# Shaping a nanobody against a Burkholderiales pathogenicity locus protein

A tryptophan on a helix is the landmark of this binding site, which also contains a cysteine, a glutamate and several arginines. The target is a pathogenicity locus protein from Burkholderiales, or possibly one domain of it, and the binder is a nanobody.

Target sequence: MPDLMSHASSTASPRFADAERRHLLKTPGLGPIVIERLEAAGISSMATLHRLGVETVVCALCTPGTNLAWRNRRNALQQALTSYLHRSGA

Starting nanobody: QVQLQESGGGLVQAGGSLRLSCAASGTSFSPKAMGWYRQAPGKEREFVAAISLGGRTLYADSVKGRFTISRDNAKNTVYLQMNSLKPEDTAVYYCAVLILRGYRRESYDYWGQGTQVTVSS

Predicted complex (target, then binder):
Amino acid sequence: MPDLMSHASSTASPRFADAERRHLLKTPGLGPIVIERLEAAGISSMATLHRLGVETVVCALCTPGTNLAWRNRRNALQQALTSYLHRSGA
Amino acid sequence: QVQLQESGGGLVQAGGSLRLSCAASGTSFSPKAMGWYRQAPGKEREFVAAISLGGRTLYADSVKGRFTISRDNAKNTVYLQMNSLKPEDTAVYYCAVLILRGYRRESYDYWGQGTQVTVSS
Repeated sequence: MPDLMSHASSTASPRFADAERRHLLKTPGLGPIVIERLEAAGISSMATLHRLGVETVVCALCTPGTNLAWRNRRNALQQALTSYLHRSGA
Repeated sequence: QVQLQESGGGLVQAGGSLRLSCAASGTSFSPKAMGWYRQAPGKEREFVAAISLGGRTLYADSVKGRFTISRDNAKNTVYLQMNSLKPEDTAVYYCAVLILRGYRRESYDYWGQGTQVTVSS
């Protein structure tokens, strides 16, 4: 009984659809914690990620760290977005 | 080098409002993104809001409808208008900016020192 929990959805952040979540998880550097941070920031679809742009979205993944950590996060998001757009064109 | 100066924190009653400001100095480029983060005692730093150079905004679900981010590109300054404040908004608020520089393609992420916001019931 998958359920009826739709009535409680107003108290929780929306989540990526399973297919998009699996796509993100295939990208090196994008693990479950990163996906949870995106969802907490209100990013729950690849379409939303595309509209906002990678530079804005990386702010939602921000942790104190080196230039390299930010660059790697940006590059991973860009890789996931690029491959998603190629697949959506199929 | 880029320096960030946050201001506008303080003590406020629940239901009240505060406006935070963060000015970025030491750069001739407008930041590609500017944002606000917060950290309550004993918790991880969490995202609050971001705004792109083109004005697209992103908010954490916990603050949507209550907080508004804006920027003044001429002053390289980002603002956070916080309305309908709740005790759970109590935290140190940090400003951050993302800058991409020129042909060298370097990007720099800069953080402020933080400003305390305390919401009493």

Every structure and every gain or loss in binding described here is computed, and none has been measured. Numbering is sequential along each chain and follows no antibody scheme. Each design mutates the current lead, the best nanobody so far, and is compared with it.

## Tryptophan in place of Leu58, lysine in place of Leu100

This pair is predicted to be damaging. In the starting nanobody, Leu58 in CDR2 rests against target Ala41 and Ile43, and Leu100 in CDR3 against target Glu55. Lysine could complement that glutamate, while tryptophan may be too bulky, but the variant has no reliable modelled position and neither mutation can be singled out.

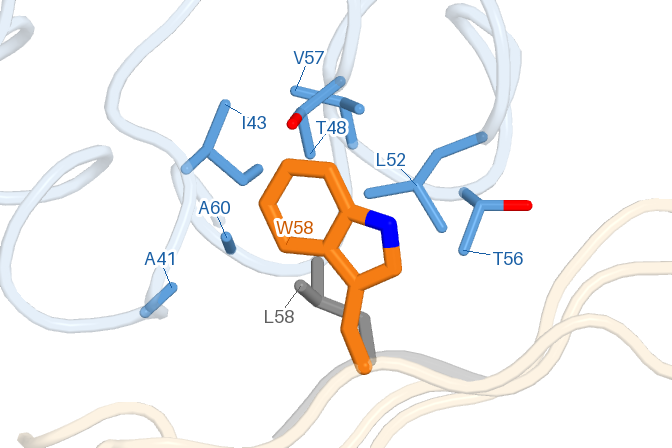
Tryptophan (orange) in place of Leu58 (gray), overlaid on the lead's pose near target Ala41 and Ile43 (blue). Throughout, dashed lines are the polar contacts of just the one model drawn; the text goes by what most predictions agree on, which may be fewer bonds.

## Lysine in place of Ala33

Predicted binding is weaker with lysine here. Ala33, in CDR1, lies against target Glu55. The new contacts are uncertain, but a long side chain may not fit, however suitable its charge.

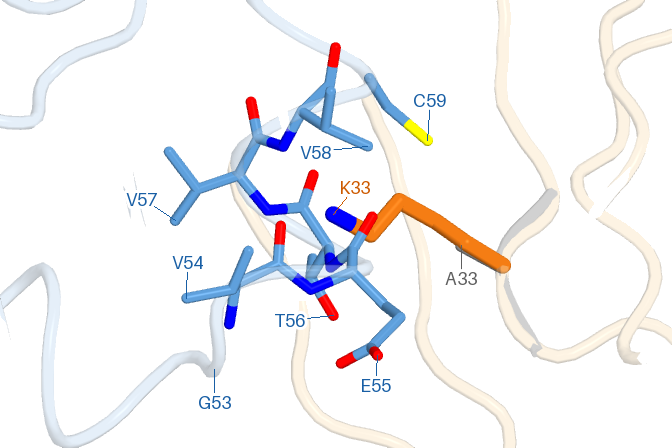
Lysine in place of Ala33, overlaid near target Glu55 and Thr56.

## Aspartate in place of Ser107, phenylalanine in place of Tyr108

These CDR3 mutations are expected to hurt. Ser107 hydrogen-bonds to target Arg74 and, through its backbone, to target Asn67, which Tyr108 only grazes. Both hydroxyls disappear, but without a trustworthy model the cause stays open.

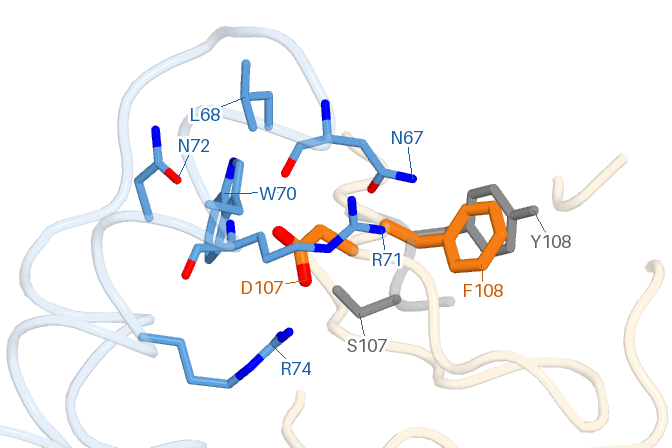
Aspartate and phenylalanine in place of Ser107 and Tyr108, overlaid near target Asn67 and Arg74.

## Asparagine in place of Ser52, valine in place of Leu58

The two CDR2 mutations are predicted to be tolerated, and the current lead stays. Ser52 scarcely reaches target Thr56, whereas Asn52 hydrogen-bonds to the backbone of target Cys59. Val58 also meets that cysteine, leaving target Ala41 and Ile43. The nanobody sits differently, so the new contacts may simply offset the old.

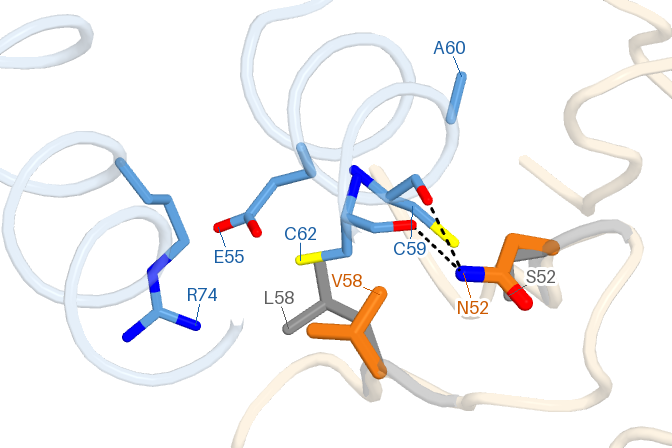
Asparagine and valine in place of Ser52 and Leu58 near target Cys59, with the old binder overlaid on the new pose.

## Threonine in place of Leu58

Threonine leaves predicted binding about the same and is not kept. Smaller and more polar than leucine, it gives up target Ala41 and Ile43 and just brushes target Glu55 and Arg74. The binding orientation changes, so this says little about threonine's fit in the original one.

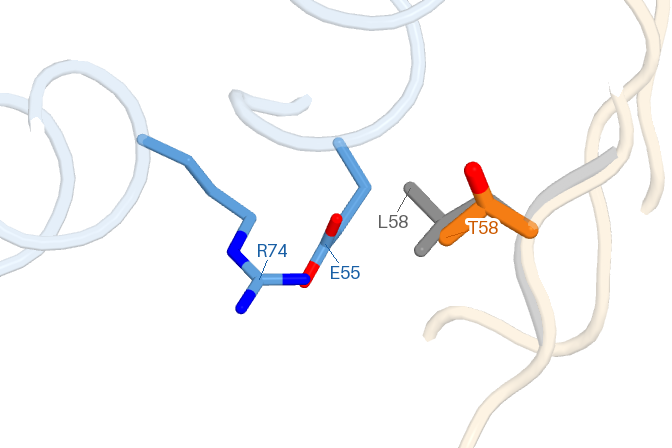
Threonine in place of Leu58 near target Glu55 and Arg74, with the old binder overlaid on the new pose.

## Glycine in place of Ala33, proline in place of Asp109

The predicted effect is neutral, so the current lead stands. Gly33 retains little of alanine's contact with target Glu55. In CDR3, Pro109 still leans on target Trp70 but loses aspartate's hydrogen bond to it. Two gains may compensate: binder Glu106 forms a salt bridge with target Arg71, and binder Trp111 meets target Thr63.

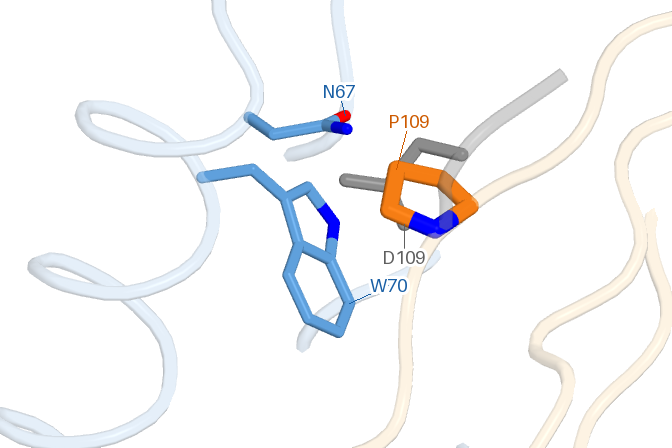
Proline in place of Asp109, beside target Asn67 and Trp70.

## Glycine in place of Lys32

This design is predicted to bind more weakly. Lys32 in CDR1 lies against the oppositely charged target Glu55. Glycine removes that side chain and may loosen the loop, though the resulting arrangement is unclear.

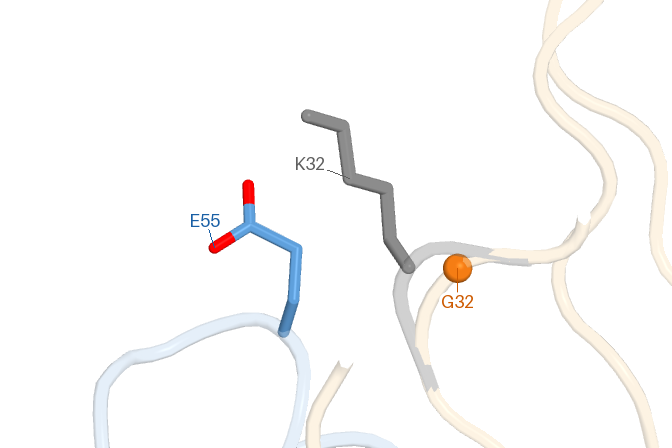
Glycine in place of Lys32, overlaid near target Glu55.

## Threonine in place of Ser107

The mutation is predicted to be advantageous, and this design becomes the current lead. Threonine keeps the hydrogen bond to target Arg74 and adds packing against it, while its backbone hydrogen bond moves from target Asn67 to Arg71. The extra methyl group plausibly adds contact without sacrificing the hydroxyl.

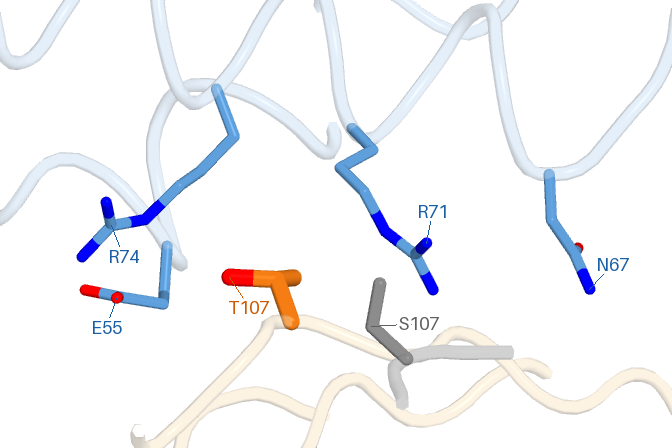
Threonine in place of Ser107, among target Asn67, Arg71 and Arg74.

## Threonine in place of Leu58, with Thr107 present

On this background, the predicted effect is strongly negative. Leu58 touches target Ile43 in the current lead, a hydrophobic contact that threonine may be too short to keep, and the variant cannot be placed reliably. A mutation tolerated in one design need not be tolerated in another.

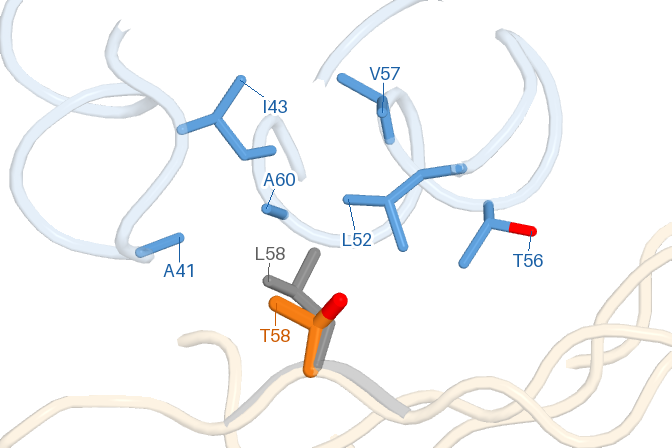
Threonine in place of Leu58, overlaid near target Ala41 and Ile43.

## Tyrosine in place of Ala33, glutamine in place of Arg56

Predicted binding is far weaker for this pair. Arg56 in CDR2 contacts target Arg51 and Leu52, so glutamine should relieve a close approach of positive charges. Tyrosine, however, puts a large ring where Ala33 meets target Glu55. Crowding is plausible, but no dependable structure confirms it.

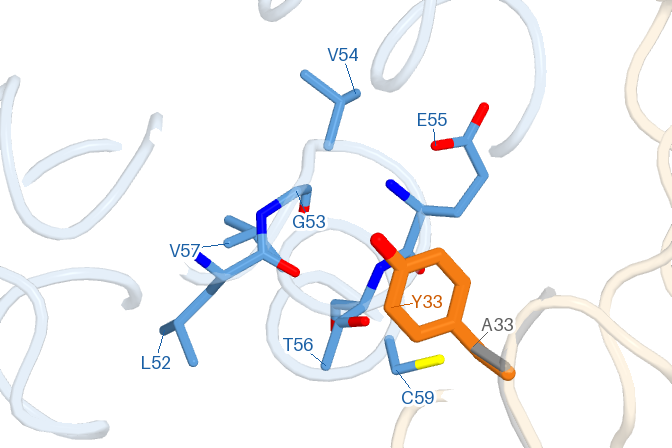
Tyrosine in place of Ala33, overlaid near target Glu55 and Thr56.

## Arginine in place of Leu98

Arginine here is expected to hurt. Leu98 in CDR3 nestles against target Cys59 and Trp70. Arginine's contacts are uncertain, but burying a charge on this nonpolar patch is probably costly.

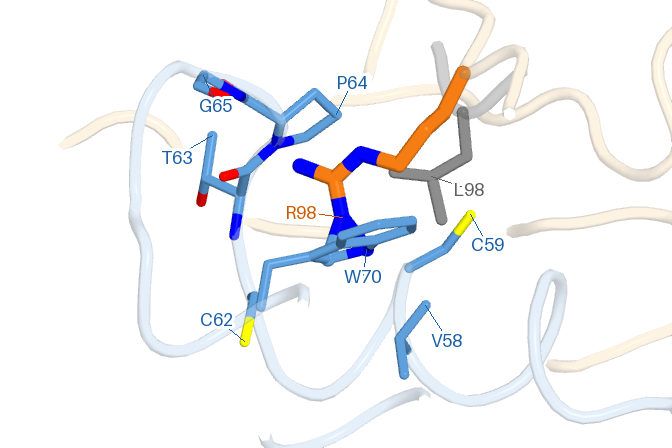
Arginine in place of Leu98, near target Cys59 and Trp70.

## Lysine in place of Ser52, glutamate in place of Thr107

Together these are predicted to be severely damaging. Lysine adds length and charge where Ser52 skims target Thr56, and glutamate removes the hydroxyl that bonds to target Arg74. Glutamate might pair with that arginine, but no convincing complex emerges, and either mutation could be responsible.

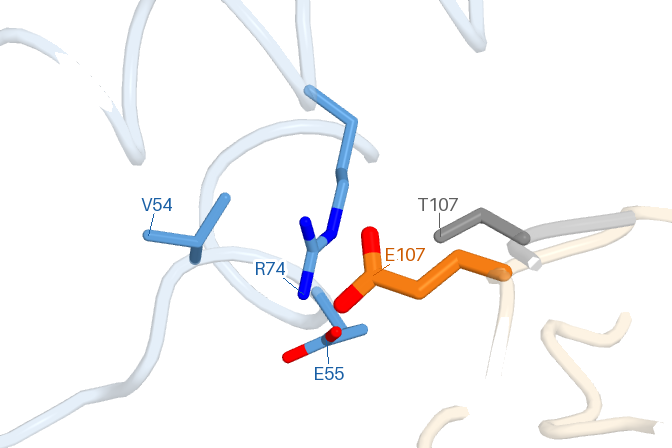
Glutamate in place of Thr107, overlaid near target Glu55 and Arg74.

## Methionine in place of Leu58

The methionine design is predicted to bind more weakly. Its placement is unresolved, but since methionine is also hydrophobic, leucine's branched shape may matter against target Ile43.

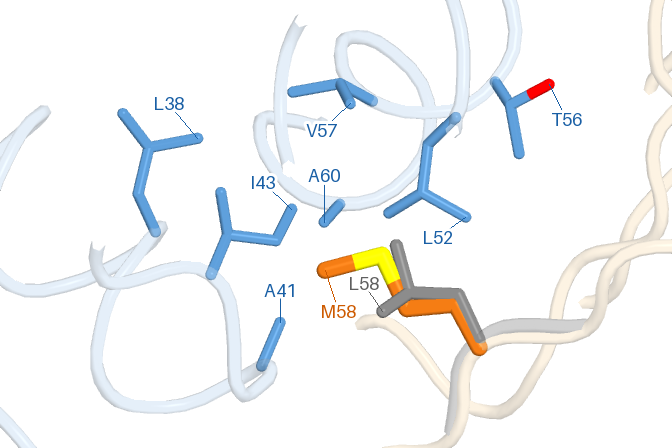
Methionine in place of Leu58, overlaid near target Ile43 and Leu52.

## Leucine in place of Arg56, phenylalanine in place of Leu98

This combination is expected to help, and both mutations join Thr107 in the current lead. Leu56 keeps contact with target Arg51 and Leu52 without the charge repulsion. Phe98 covers target Cys59 and Trp70 and also reaches Glu55. Binder Ala33 gains contact with target Thr56, and binder Ser52 and Leu58 with target Leu52. Charge relief, broader aromatic packing or both could explain the result.

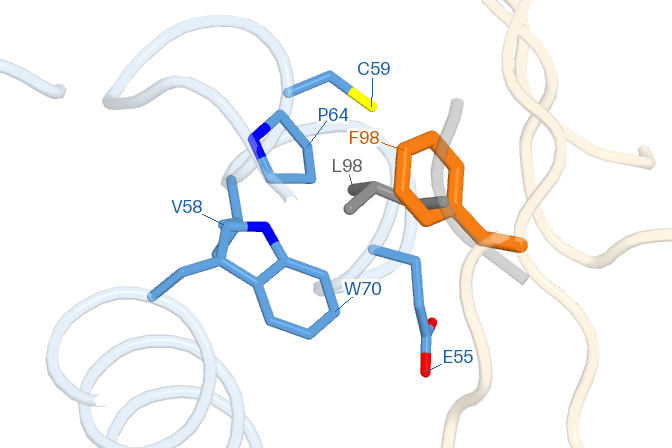
Phenylalanine in place of Leu98, beside target Glu55, Cys59 and Trp70.

## Aspartate in place of Ala33

Predicted binding is much weaker with aspartate. Ala33 now fits against target Glu55 and Thr56. The variant's geometry is uncertain, but it probably forces extra bulk and a like charge next to the glutamate.

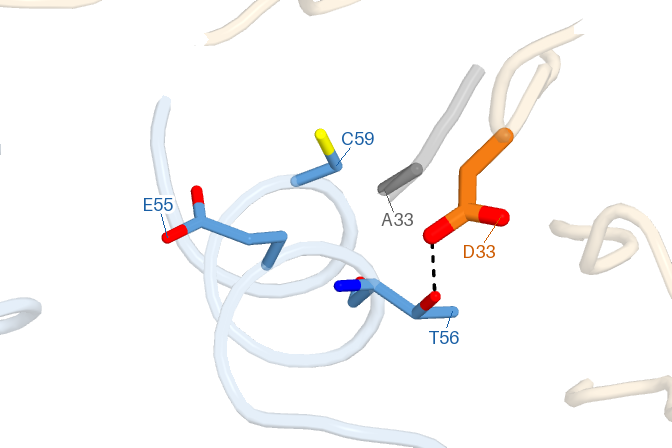
Aspartate in place of Ala33, near target Glu55, Thr56 and Cys59.

## Phenylalanine in place of Leu58

This mutation is expected to hurt badly. Leu58 sits among target Ile43, Leu52 and Thr56 in the current lead. A rigid ring may overfill that space, although its contacts cannot be assigned.

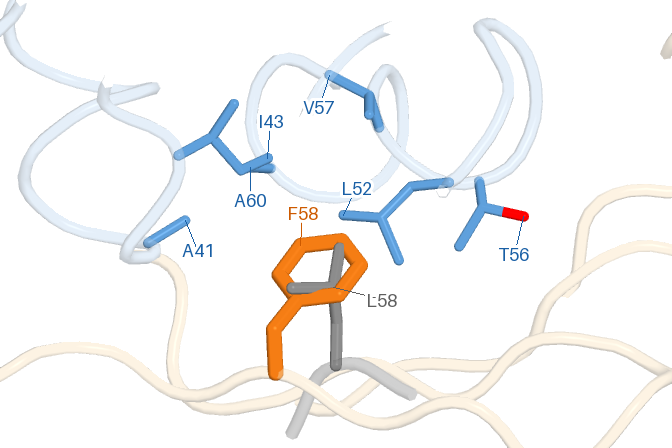
Phenylalanine in place of Leu58, near target Ile43, Leu52 and Thr56.

## Aspartate in place of Ile51, threonine in place of Leu56

The predicted effect of these CDR2 mutations is negative. Ile51 grazes target Thr56, whereas Asp51 has no steady partner on the target. Binder Thr56 leaves target Arg51 and hydrogen-bonds to target Thr56 and the backbone of target Leu52. Binder Ser52 also bonds to target Thr56, while binder Phe98 and Thr107 add packing against target Cys62 and Arg71.

Against these gains, binder Lys32, Ala33 and Tyr37 lose contact with target Glu55, Thr56 and Pro64, respectively. The new bonds may not repay the lost packing, and a charge at position 51 may unsettle the nanobody itself.

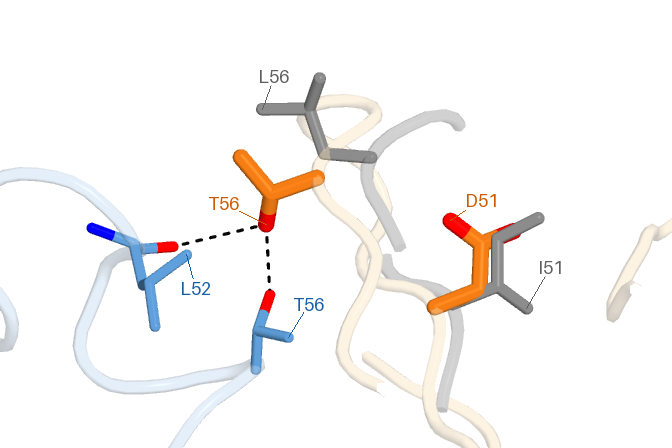
Aspartate and threonine in place of Ile51 and Leu56 near target Leu52 and Thr56, with the old binder overlaid on the new pose.

## Serine in place of Leu56, arginine in place of Asp109

This design is predicted to bind more tightly and becomes the current lead. Ser56 preserves contact with target Arg51 and Leu52 and adds a hydrogen bond to that arginine. Asp109, by now salt-bridged to target Arg71, gives way to an arginine lying against target Trp70, a pairing common in proteins. Binder Leu58 trades target Leu52 and Thr56 for Ala60, and binder Ser52 loses its packing against target Thr56. Either mutation may supply the benefit.

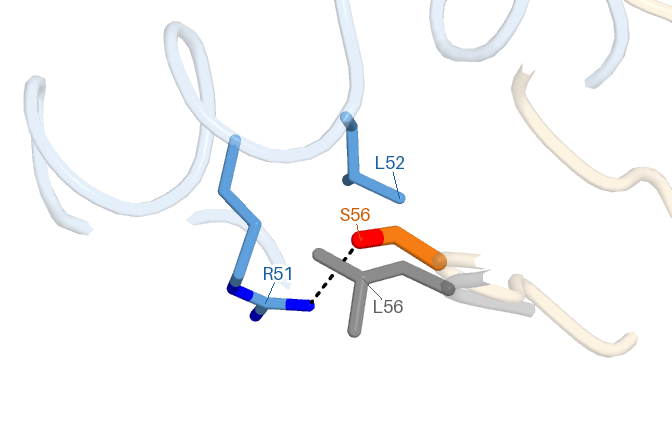
Serine in place of Leu56, beside target Arg51 and Leu52.

## What this target wants from a binder

The best design overall carries Ser56, Phe98, Thr107 and Arg109. Its predicted binding is far stronger than the starting nanobody's, and its interface is modelled with moderate confidence.

Final nanobody: QVQLQESGGGLVQAGGSLRLSCAASGTSFSPKAMGWYRQAPGKEREFVAAISLGGSTLYADSVKGRFTISRDNAKNTVYLQMNSLKPEDTAVYYCAVFILRGYRRETYRYWGQGTQVTVSS

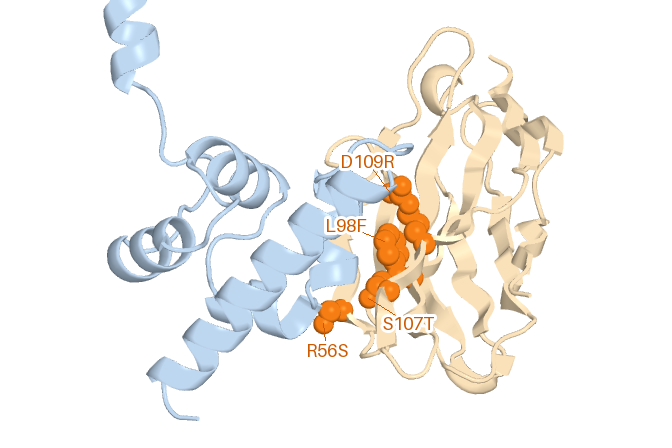
The final complex, with the target pale blue, the binder pale orange and the side chains that differ from the start as orange spheres.

The predictions favor aromatic and nonpolar cover around target Cys59, supplied by binder Phe98 and the framework's Tyr37 and Phe47, with Ala50 alongside. Tyr37 also hydrogen-bonds to the cysteine's backbone, and binder Arg45 and Trp111 meet target Pro64. Of these positions, only 98 is varied here.

Target Trp70 gathers binder Phe98, Thr107 and Arg109, with Thr107 also bonding through its backbone to target Arg71. Near target Arg51, the predictions favor an uncharged residue 56, serine in the best design. Only threonine's benefit at 107 is isolated, since the other retained mutations arrive in pairs.

Facing target Glu55, the predictions favor lysine at binder position 32 and a small residue at 33. Beside target Ile43, no replacement tried improves on binder Leu58. They disfavor bulk or charge at 33, rings or methionine at 58 and arginine at 98, and they suggest that an opposite charge nearby is not enough to make a side chain fit.